Target: putative TetR family transcriptional regulator from Hoyosellaceae (the sequence may be one domain of it).

Target sequence: MRKEAQRVVAARPTVEILRRNEICARILDAAEECLMQSGFRSRVHAAIAQRAGLSRPTVYKYFGDQTAIIEALFEREVNRFLAHLRPVLEGTHHAKARLVESVVFIVSYARQHELLQKSLKEDPQVVMQLLSSRGGGLIERVAQYMSPYYKRTPDAQEPDETALVPVAEWLYRVVTSLITTPGVVDTESPEKLRDFVTELLELPTLGHAEKTEVVRASARV

Starting binder sequence: MSEWERLLEELEDAEEKLRILSYMLRDAKRDGEDEADEVGRLERAIAEARAEVRAAKAALEEYERRQ

Predicted complex (target, then binder):
Amino acid sequence: MRKEAQRVVAARPTVEILRRNEICARILDAAEECLMQSGFRSRVHAAIAQRAGLSRPTVYKYFGDQTAIIEALFEREVNRFLAHLRPVLEGTHHAKARLVESVVFIVSYARQHELLQKSLKEDPQVVMQLLSSRGGGLIERVAQYMSPYYKRTPDAQEPDETALVPVAEWLYRVVTSLITTPGVVDTESPEKLRDFVTELLELPTLGHAEKTEVVRASARV
Amino acid sequence: MSEWERLLEELEDAEEKLRILSYMLRDAKRDGEDEADEVGRLERAIAEARAEVRAAKAALEEYERRQ
Repeated sequence: MRKEAQRVVAARPTVEILRRNEICARILDAAEECLMQSGFRSRVHAAIAQRAGLSRPTVYKYFGDQTAIIEALFEREVNRFLAHLRPVLEGTHHAKARLVESVVFIVSYARQHELLQKSLKEDPQVVMQLLSSRGGGLIERVAQYMSPYYKRTPDAQEPDETALVPVAEWLYRVVTSLITTPGVVDTESPEKLRDFVTELLELPTLGHAEKTEVVRASARV
Repeated sequence: MSEWERLLEELEDAEEKLRILSYMLRDAKRDGEDEADEVGRLERAIAEARAEVRAAKAALEEYERRQ
């Protein structure tokens, strides 16, 4: 009688893992270039295979259909984005200022991202579907990523990662809206965006919050 | 390589082929009318691949039953 464990294939050797990672990176790089040139409406597997020097079946083997490749690209870009966010989290110790600077950085990063901007212009439904279908998982990842930086407050009881979920969700909703939805308030420069976010974070936070604090905080930036 | 390992590898190879063909069919259908011949070809290849998976499963189950 055979146990389920007997169907477990032996782990691939370390050399094979490194070769697989190299092939995956080549495929994703080729995919990014193909999407920049032809967008999401064109057939990508033949173009990816040609650019990567692989067969079409090999591209399907590593990444599956077109939807799966786009999702893998999204995941790679999220990972790159989180790595770029780290200096902002490390450089800002006050929680409100950290949140403001995170919004400014994320929105500025997205507005300069060529593939994202092309996608929003030409195929916005693809971007909106990725952001909506993967939002909950991304919110949880951001909360985990932020957790070490909220443990810097001396004497405060250290919050668990679930206590940061509301902050991460607010951040996610604010930045995705600012990235995807043109508004009427001028936020084109980092300075104007900072002022806008700062003012909203202080809007009716106290019974009689001082207007001069909001103005002074904006001026000190 | 043991006979169990050989039969398992054959099953895994057949399943991978079916998976690759299934992805290719989804993309061909998504690409519309100009792919009708390719859809037909892929559907026939998928039918063959399903038969290969069934045969590989049956061979592995028979070997395991005899042990």

Every structure here is a computed model, and every change in binding is a prediction, not a measurement.

## Alanine in place of Arg30

The starting design is the current lead. Arg30 lies on helix 1 of the binder, and this mutation cuts its long, positively charged side chain down to a single methyl group. Does the design gain or lose?

It loses: the mutation is predicted to diminish binding. In the current lead, the binder's Arg30 lies against the target's Gln66. Ala30 has no steady contact with the target, and the whole binder settles in a somewhat different pose. The likely reason is size, since alanine is too short to replace the contact that arginine made. The starting design stays the lead.

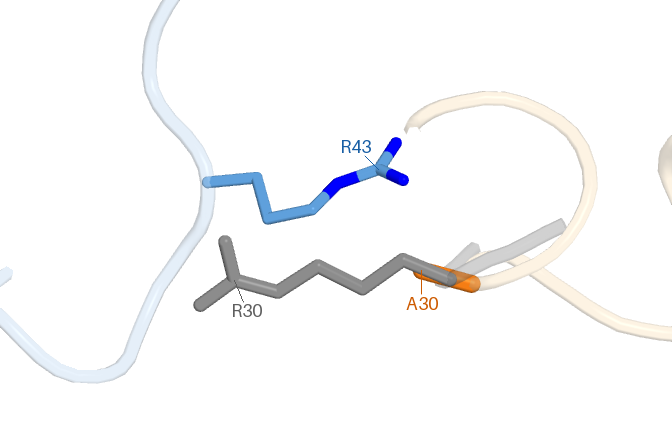
Alanine in place of Arg30, with the old side chain in gray, the new one in orange and the target's Arg43 in blue. Only one of the repeated predictions is pictured each time, with dashes for its possible hydrogen bonds; a bond that most other predictions lack is treated as absent in the text.

## Serine in place of Asp27

Asp27 is also on helix 1. Serine is smaller and still polar, but carries no charge. Is polarity enough at this position?

By the score this design is far inferior to the current lead. Asp27 does a great deal in the lead: it hydrogen-bonds to the target's Tyr60 and to the backbone of Gln66, and it touches Tyr60 and Asp65. It does so despite sitting near Asp65, which has the same negative charge. With Ser27 the model no longer settles on a trustworthy placement, so no new contacts can be read. Serine probably cannot stand in for the charged group that holds these hydrogen bonds. The lead is unchanged.

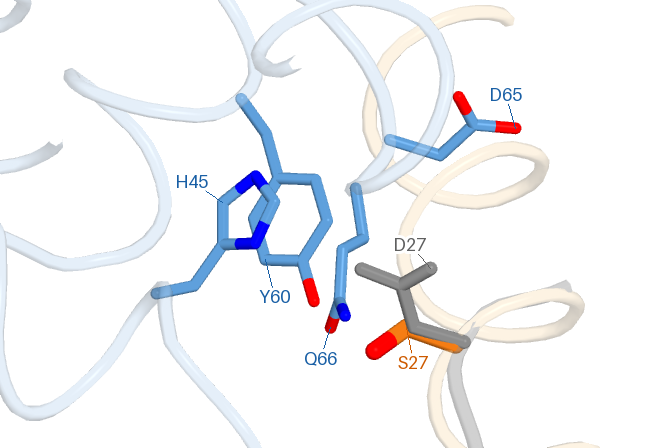
Serine in place of Asp27, shown with the target's His45, Tyr60, Asp65 and Gln66.

## Glutamine in place of Glu64

Glu64 is near the far end of helix 2. Glutamine has almost the same shape but no charge. Does the charge matter here?

The design is predicted to bind about as tightly as the current lead. Neither Glu64 nor Gln64 keeps a steady contact with the target, so there is little at the interface for the lost charge to disturb. The lead stays as it was.

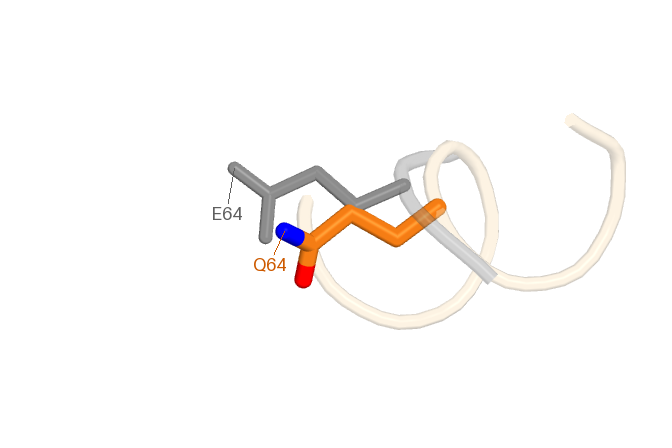
Glutamine in place of Glu64, where no target residue is close enough to be drawn.

## Leucine in place of Glu12

Glu12 is in the first half of helix 1. Leucine swaps a charged side chain for a greasy one. What does that do?

Predicted binding hardly moves. Glu12 has no steady contact with the target in the current lead, and Leu12 finds none either. One contact does appear elsewhere, where the binder's Asp31 comes to rest against the target's Ser42, but it brings no visible benefit. A hydrophobic side chain probably needs a surface to cover before it can help, and Leu12 has none on the target. The lead is kept.

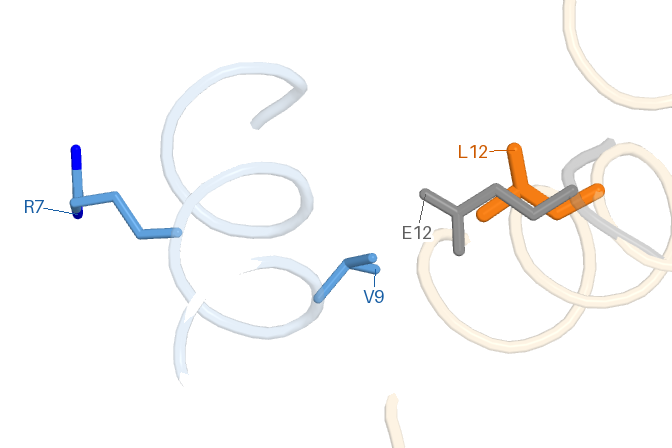
Leucine in place of Glu12, shown with the target's Arg7 and Val9.

## Phenylalanine in place of Glu16

Glu16 sits one helical turn further along helix 1. Phenylalanine is bulky, aromatic and uncharged. Is that a fair trade for a carboxylate?

No: this design is predicted to bind far more weakly. In the current lead, the binder's Glu16 forms a salt bridge with the target's Lys61 and also lies against it. Once Phe16 is in place, the model gives no dependable pose. The simplest inference is about charge, because phenylalanine cannot pair with a positively charged lysine. The current lead stands.

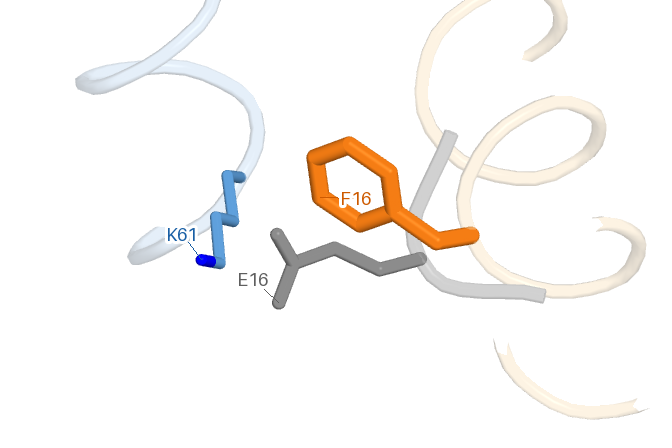
Phenylalanine in place of Glu16, shown with the target's Lys61.

## Arginine in place of Tyr23

Tyr23 is in the middle of helix 1. Arginine is long too, but it replaces an aromatic ring with a positive charge. Can it do the same job?

The score puts this design far behind the current lead. Tyr23 lies against three target residues, Tyr60, Gly64 and Asp65. With Arg23 the modelled placement becomes unreliable. A positive charge might have been expected to suit the nearby Asp65, yet any such attraction does not rescue the design. The loss of the aromatic ring facing Tyr60 is the likelier cause. Tyr23 remains in the lead.

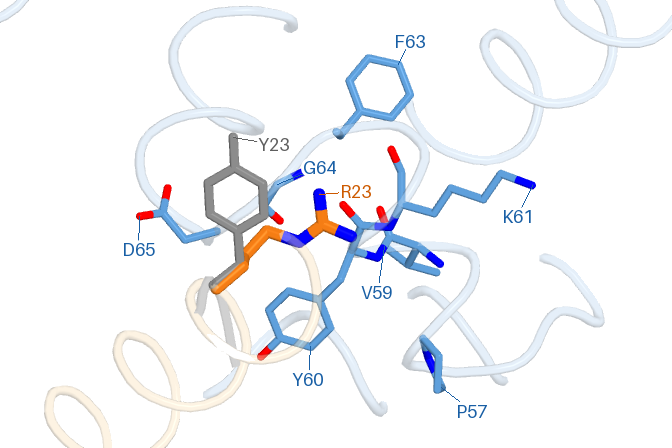
Arginine in place of Tyr23, shown with the target's Pro57, Val59, Tyr60, Lys61, Phe63, Gly64 and Asp65.

## Isoleucine in place of Glu35

Glu35 is at the start of helix 2. Isoleucine is hydrophobic and branched, with no charge. How does the design fare?

It is predicted to bind more weakly, though the drop is not among the largest. In the current lead, the binder's Glu35 makes a salt bridge with the target's Arg43. With Ile35 the model offers no firm pose. Isoleucine cannot pair with arginine's positive charge, which probably accounts for at least part of the loss. The starting design is still the lead.

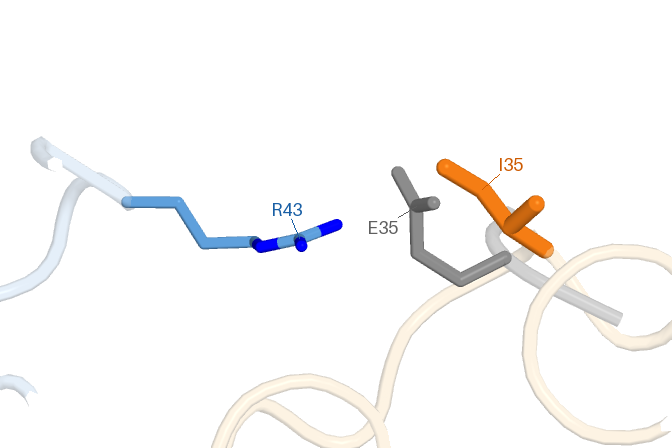
Isoleucine in place of Glu35, shown with the target's Arg43.

## Leucine in place of Met24

Met24 is on helix 1, next to Tyr23. Leucine is also hydrophobic and of similar size, so this looks like a gentle mutation. Is it?

Far from it: the mutation is predicted to diminish binding strongly. Met24 lies against the target's Tyr60 in the current lead, and with Leu24 a confident placement is lost. Both side chains are greasy, so hydrophobicity alone cannot be what this position requires. Leucine's stiffer, branched shape may fit less well, but the contacts do not really explain so large a fall. Met24 is retained.

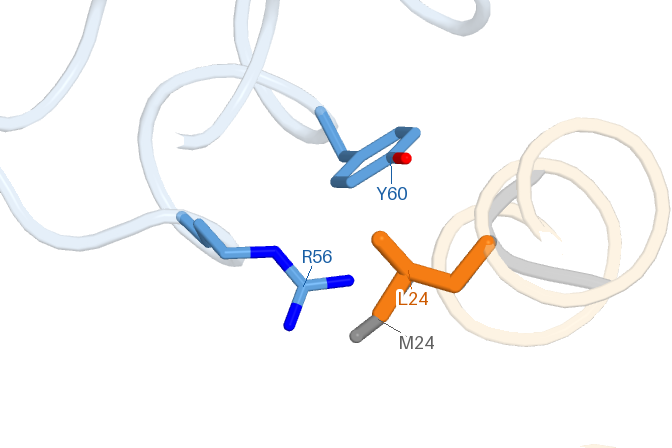
Leucine in place of Met24, shown with the target's Arg56 and Tyr60.

## Phenylalanine in place of Ile20

Ile20 is on helix 1, one turn before Met24. Phenylalanine keeps the hydrophobic character and adds a large ring. Does extra surface help?

By the score the design is much inferior. The binder's Ile20 lies against the target's Pro57 and Lys61 in the current lead. Phe20 leaves the model without a trustworthy pose. Since both residues are hydrophobic, the added bulk is the probable problem, with too little room for a ring at this spot. The lead does not change.

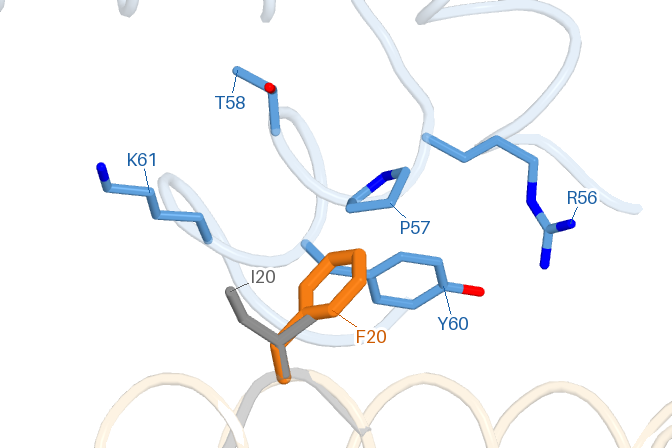
Phenylalanine in place of Ile20, shown with the target's Arg56, Pro57, Thr58, Tyr60 and Lys61.

## Lysine in place of Glu12

Position 12 on helix 1 comes up again, this time with its charge reversed from negative to positive. Does the target notice?

Hardly at all: predicted binding is level with the current lead. Lys12, like Glu12 before it, makes no steady contact with the target. Even a full reversal of charge appears to matter little where the side chain has no settled partner. The lead keeps Glu12.

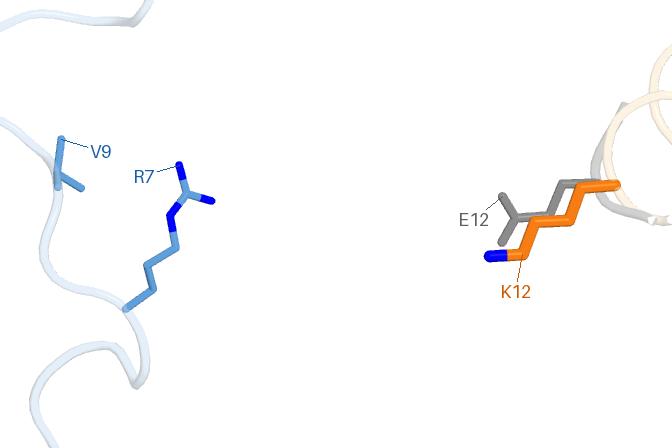
Lysine in place of Glu12, shown with the target's Arg7 and Val9.

## Histidine in place of Asp27

Histidine at position 27 is larger than aspartate. It can form hydrogen bonds, but it lacks the negative charge. Is it a better substitute than serine?

It fares no better in kind, and this design too is predicted to bind far more weakly than the current lead. Asp27's hydrogen bonds to the target's Tyr60 and to the backbone of Gln66 are again at stake, and again no reliable pose comes out. Two polar replacements have now failed here, which suggests that a general ability to hydrogen-bond is not enough. The lead keeps Asp27.

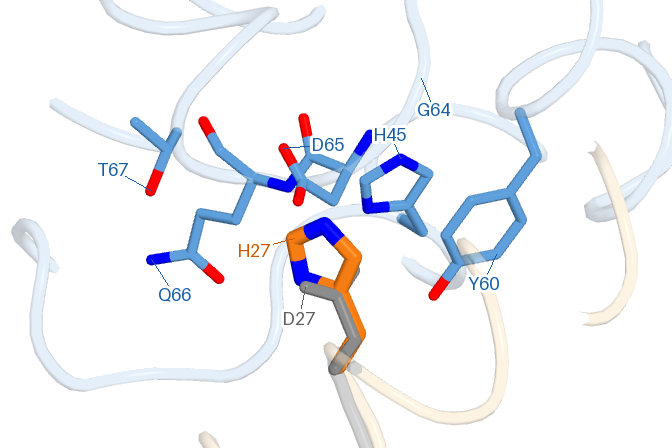
Histidine in place of Asp27, shown with the target's His45, Tyr60, Gly64, Asp65, Gln66 and Thr67.

## Leucine in place of Glu64

Back near the end of helix 2, leucine removes both the charge and the polarity of Glu64. Does this position respond to a hydrophobic side chain?

The design scores about the same as the current lead. There is no steady target contact before the mutation and none after it. As with glutamine, the side chain is probably too far from the target to influence binding much. The lead is as before.

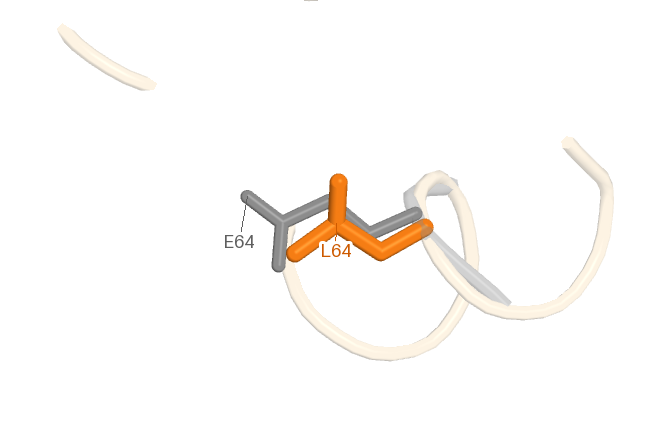
Leucine in place of Glu64, where no target residue is close enough to be drawn.

## Alanine in place of Asp27

Alanine strips position 27 of charge and hydrogen-bonding ability alike. It also takes away the negative charge that sits near the target's Asp65. Could that relief pay off?

It does not, and predicted binding falls heavily. The model loses its confident placement, as it did with serine and histidine. Whatever the two like charges cost, Asp27's bonds to the target's Tyr60 and Gln66 seem to be worth more. The starting design remains the lead.

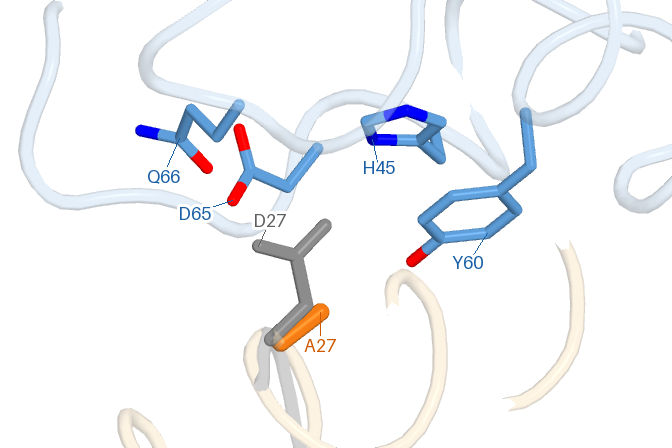
Alanine in place of Asp27, shown with the target's His45, Tyr60, Asp65 and Gln66.

## Glutamate in place of Asp34

Asp34 is at the start of helix 2. Glutamate has the same charge on a side chain one carbon longer. Can so small a mutation matter?

It is predicted to boost binding, and this design becomes the current lead. Residue 34 has no steady contact with the target either before or after, so the gain does not come from a direct touch. Instead the pose shifts. The binder's Arg30 now hydrogen-bonds to the backbone of the target's Phe40, and its Glu38 forms a salt bridge with the target's Arg43. These new contacts may account for the gain, but how residue 34 causes the shift is not clear from them.

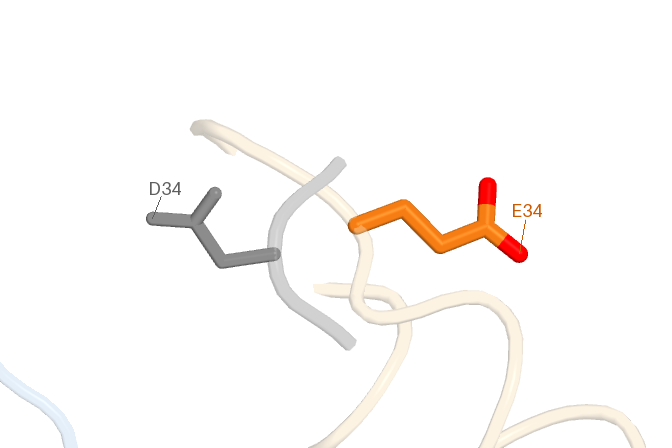
Glutamate in place of Asp34, where no target residue is close enough to be drawn.

## Alanine in place of Glu35

Position 35 returns, now in the shifted pose of the new lead, where Glu35 no longer has a steady contact with the target. What happens when it is cut back to alanine?

The design is superior to the current lead by the score, and it takes over as lead. Ala35 itself only grazes the target's Arg43. The binder's Asp31, however, now lies against Arg43 and forms a salt bridge with it. A plausible reading is that the smaller side chain leaves Asp31 freer to pair with that arginine. Isoleucine failed here earlier, but in a different lead, so the two results are not a direct comparison.

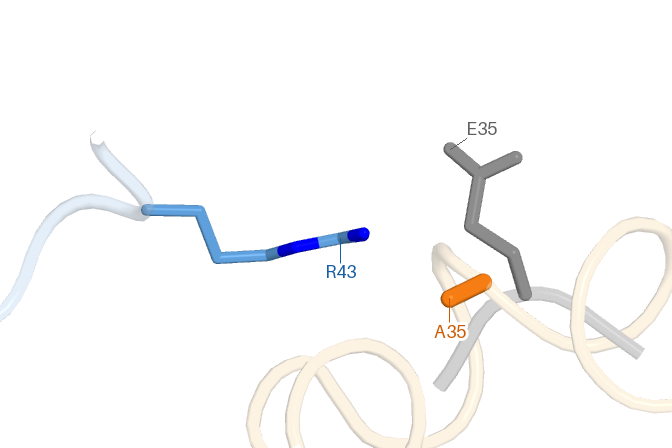
Alanine in place of Glu35, shown with the target's Arg43.

## Isoleucine in place of Val39

Val39 is on helix 2, one turn beyond Ala35. Isoleucine is the same kind of side chain with one more carbon. Does the current lead improve or suffer?

It improves: the new design is predicted to bind more tightly and becomes the lead. The contacts do not show why. Neither Val39 nor Ile39 has a steady contact with the target, and the one recorded change is a loss, as Asp31 no longer lies snugly against the target's Arg43.

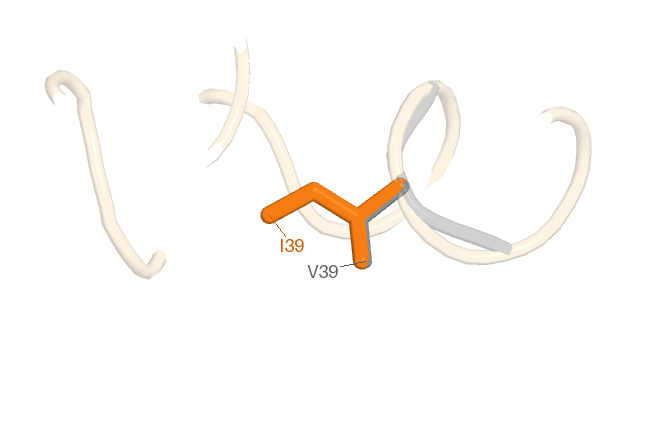
Isoleucine in place of Val39, where no target residue is close enough to be drawn.

## Aspartate in place of Glu64

Aspartate keeps the negative charge at position 64 but shortens the side chain. Does it make a difference in the improved lead?

Predicted binding stays about level. Asp64 has no steady contact with the target, and neither did Glu64. Glutamine, leucine and now aspartate have all left the score nearly flat, which fits a position outside the working interface. The lead is unchanged.

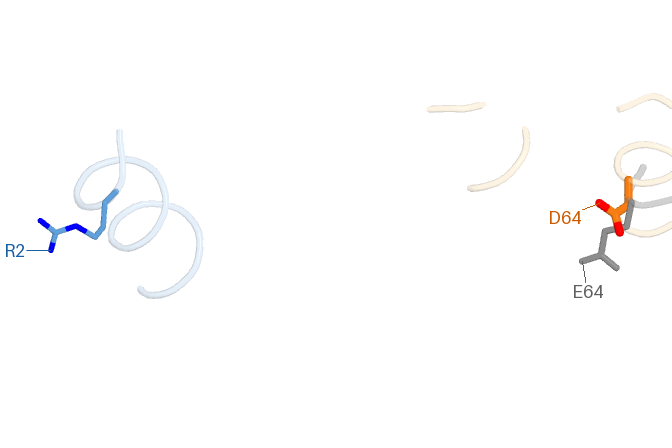
Aspartate in place of Glu64, shown with the target's Arg2.

## Glutamine in place of Glu12

In the current lead, Glu12 on helix 1 comes just within reach of the target's Arg7. Glutamine removes its charge. Is that faint contact worth anything?

Apparently very little, because the design is predicted to bind about as well as the lead. Gln12 loses the slight touch on Arg7 and gains nothing steady in return. So marginal a contact probably contributes little in the first place. The lead keeps Glu12.

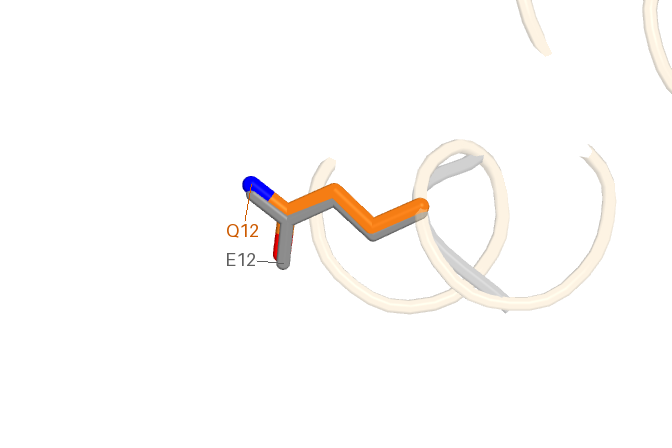
Glutamine in place of Glu12, where no target residue is close enough to be drawn.

## The overall best

The best design carries three mutations: glutamate in place of Asp34, alanine in place of Glu35 and isoleucine in place of Val39. It is predicted to bind far more tightly than the starting design.

Final binder sequence: MSEWERLLEELEDAEEKLRILSYMLRDAKRDGEEAADEIGRLERAIAEARAEVRAAKAALEEYERRQ

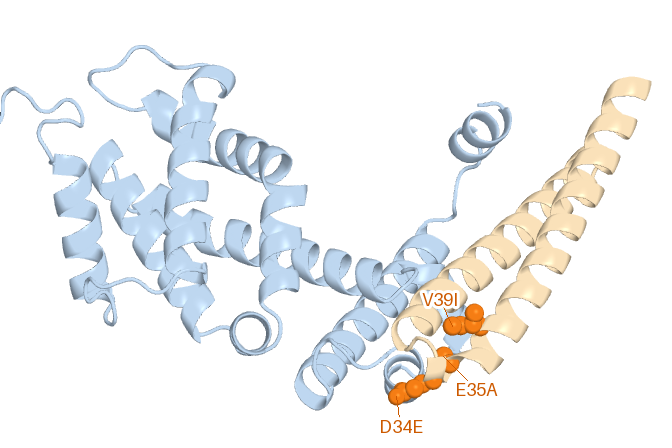
The whole final complex, with the target in pale blue, the binder in pale orange and the side chains that differ from the start as orange spheres.

## What this target wants from a binder

The predictions favor one face of helix 1 as the core of the interface, set against the target's stretch from Pro57 to Gln66. Position 27 wants aspartate: serine, histidine and alanine all fail badly there. In the final model it hydrogen-bonds to the target's His45 and Tyr60 and to the backbone of Gln66. Position 23 favors tyrosine's ring over arginine's charge. Position 20 wants a hydrophobic side chain no bulkier than isoleucine, as far as phenylalanine shows. Position 24 favors methionine, and even leucine is a poor replacement. Position 16 calls for a negative charge to meet Lys61, and position 30 for a long side chain rather than alanine.

The target's Arg43 seems to welcome acidic partners. In the final model these are Asp31 and Glu38, though neither was mutated, so their worth is inferred from contacts alone. The same caution applies to Trp4, which lies against Gln6, and to Arg26, which pairs with Asp65.

Helix 2 teaches a subtler lesson. Mutations at positions 34, 35 and 39 are each predicted to help with little or no direct contact, so residues beside an interface deserve testing too. Position 35 tolerates alanine in the shifted pose, whereas isoleucine did poorly in the original one.

What to avoid is disturbing the helix 1 core, whether by removing its charges, adding bulk or making swaps that merely look conservative. Positions 12 and 64 offer little to gain from the mutations tried, which makes them reasonable places to change a binder for other reasons.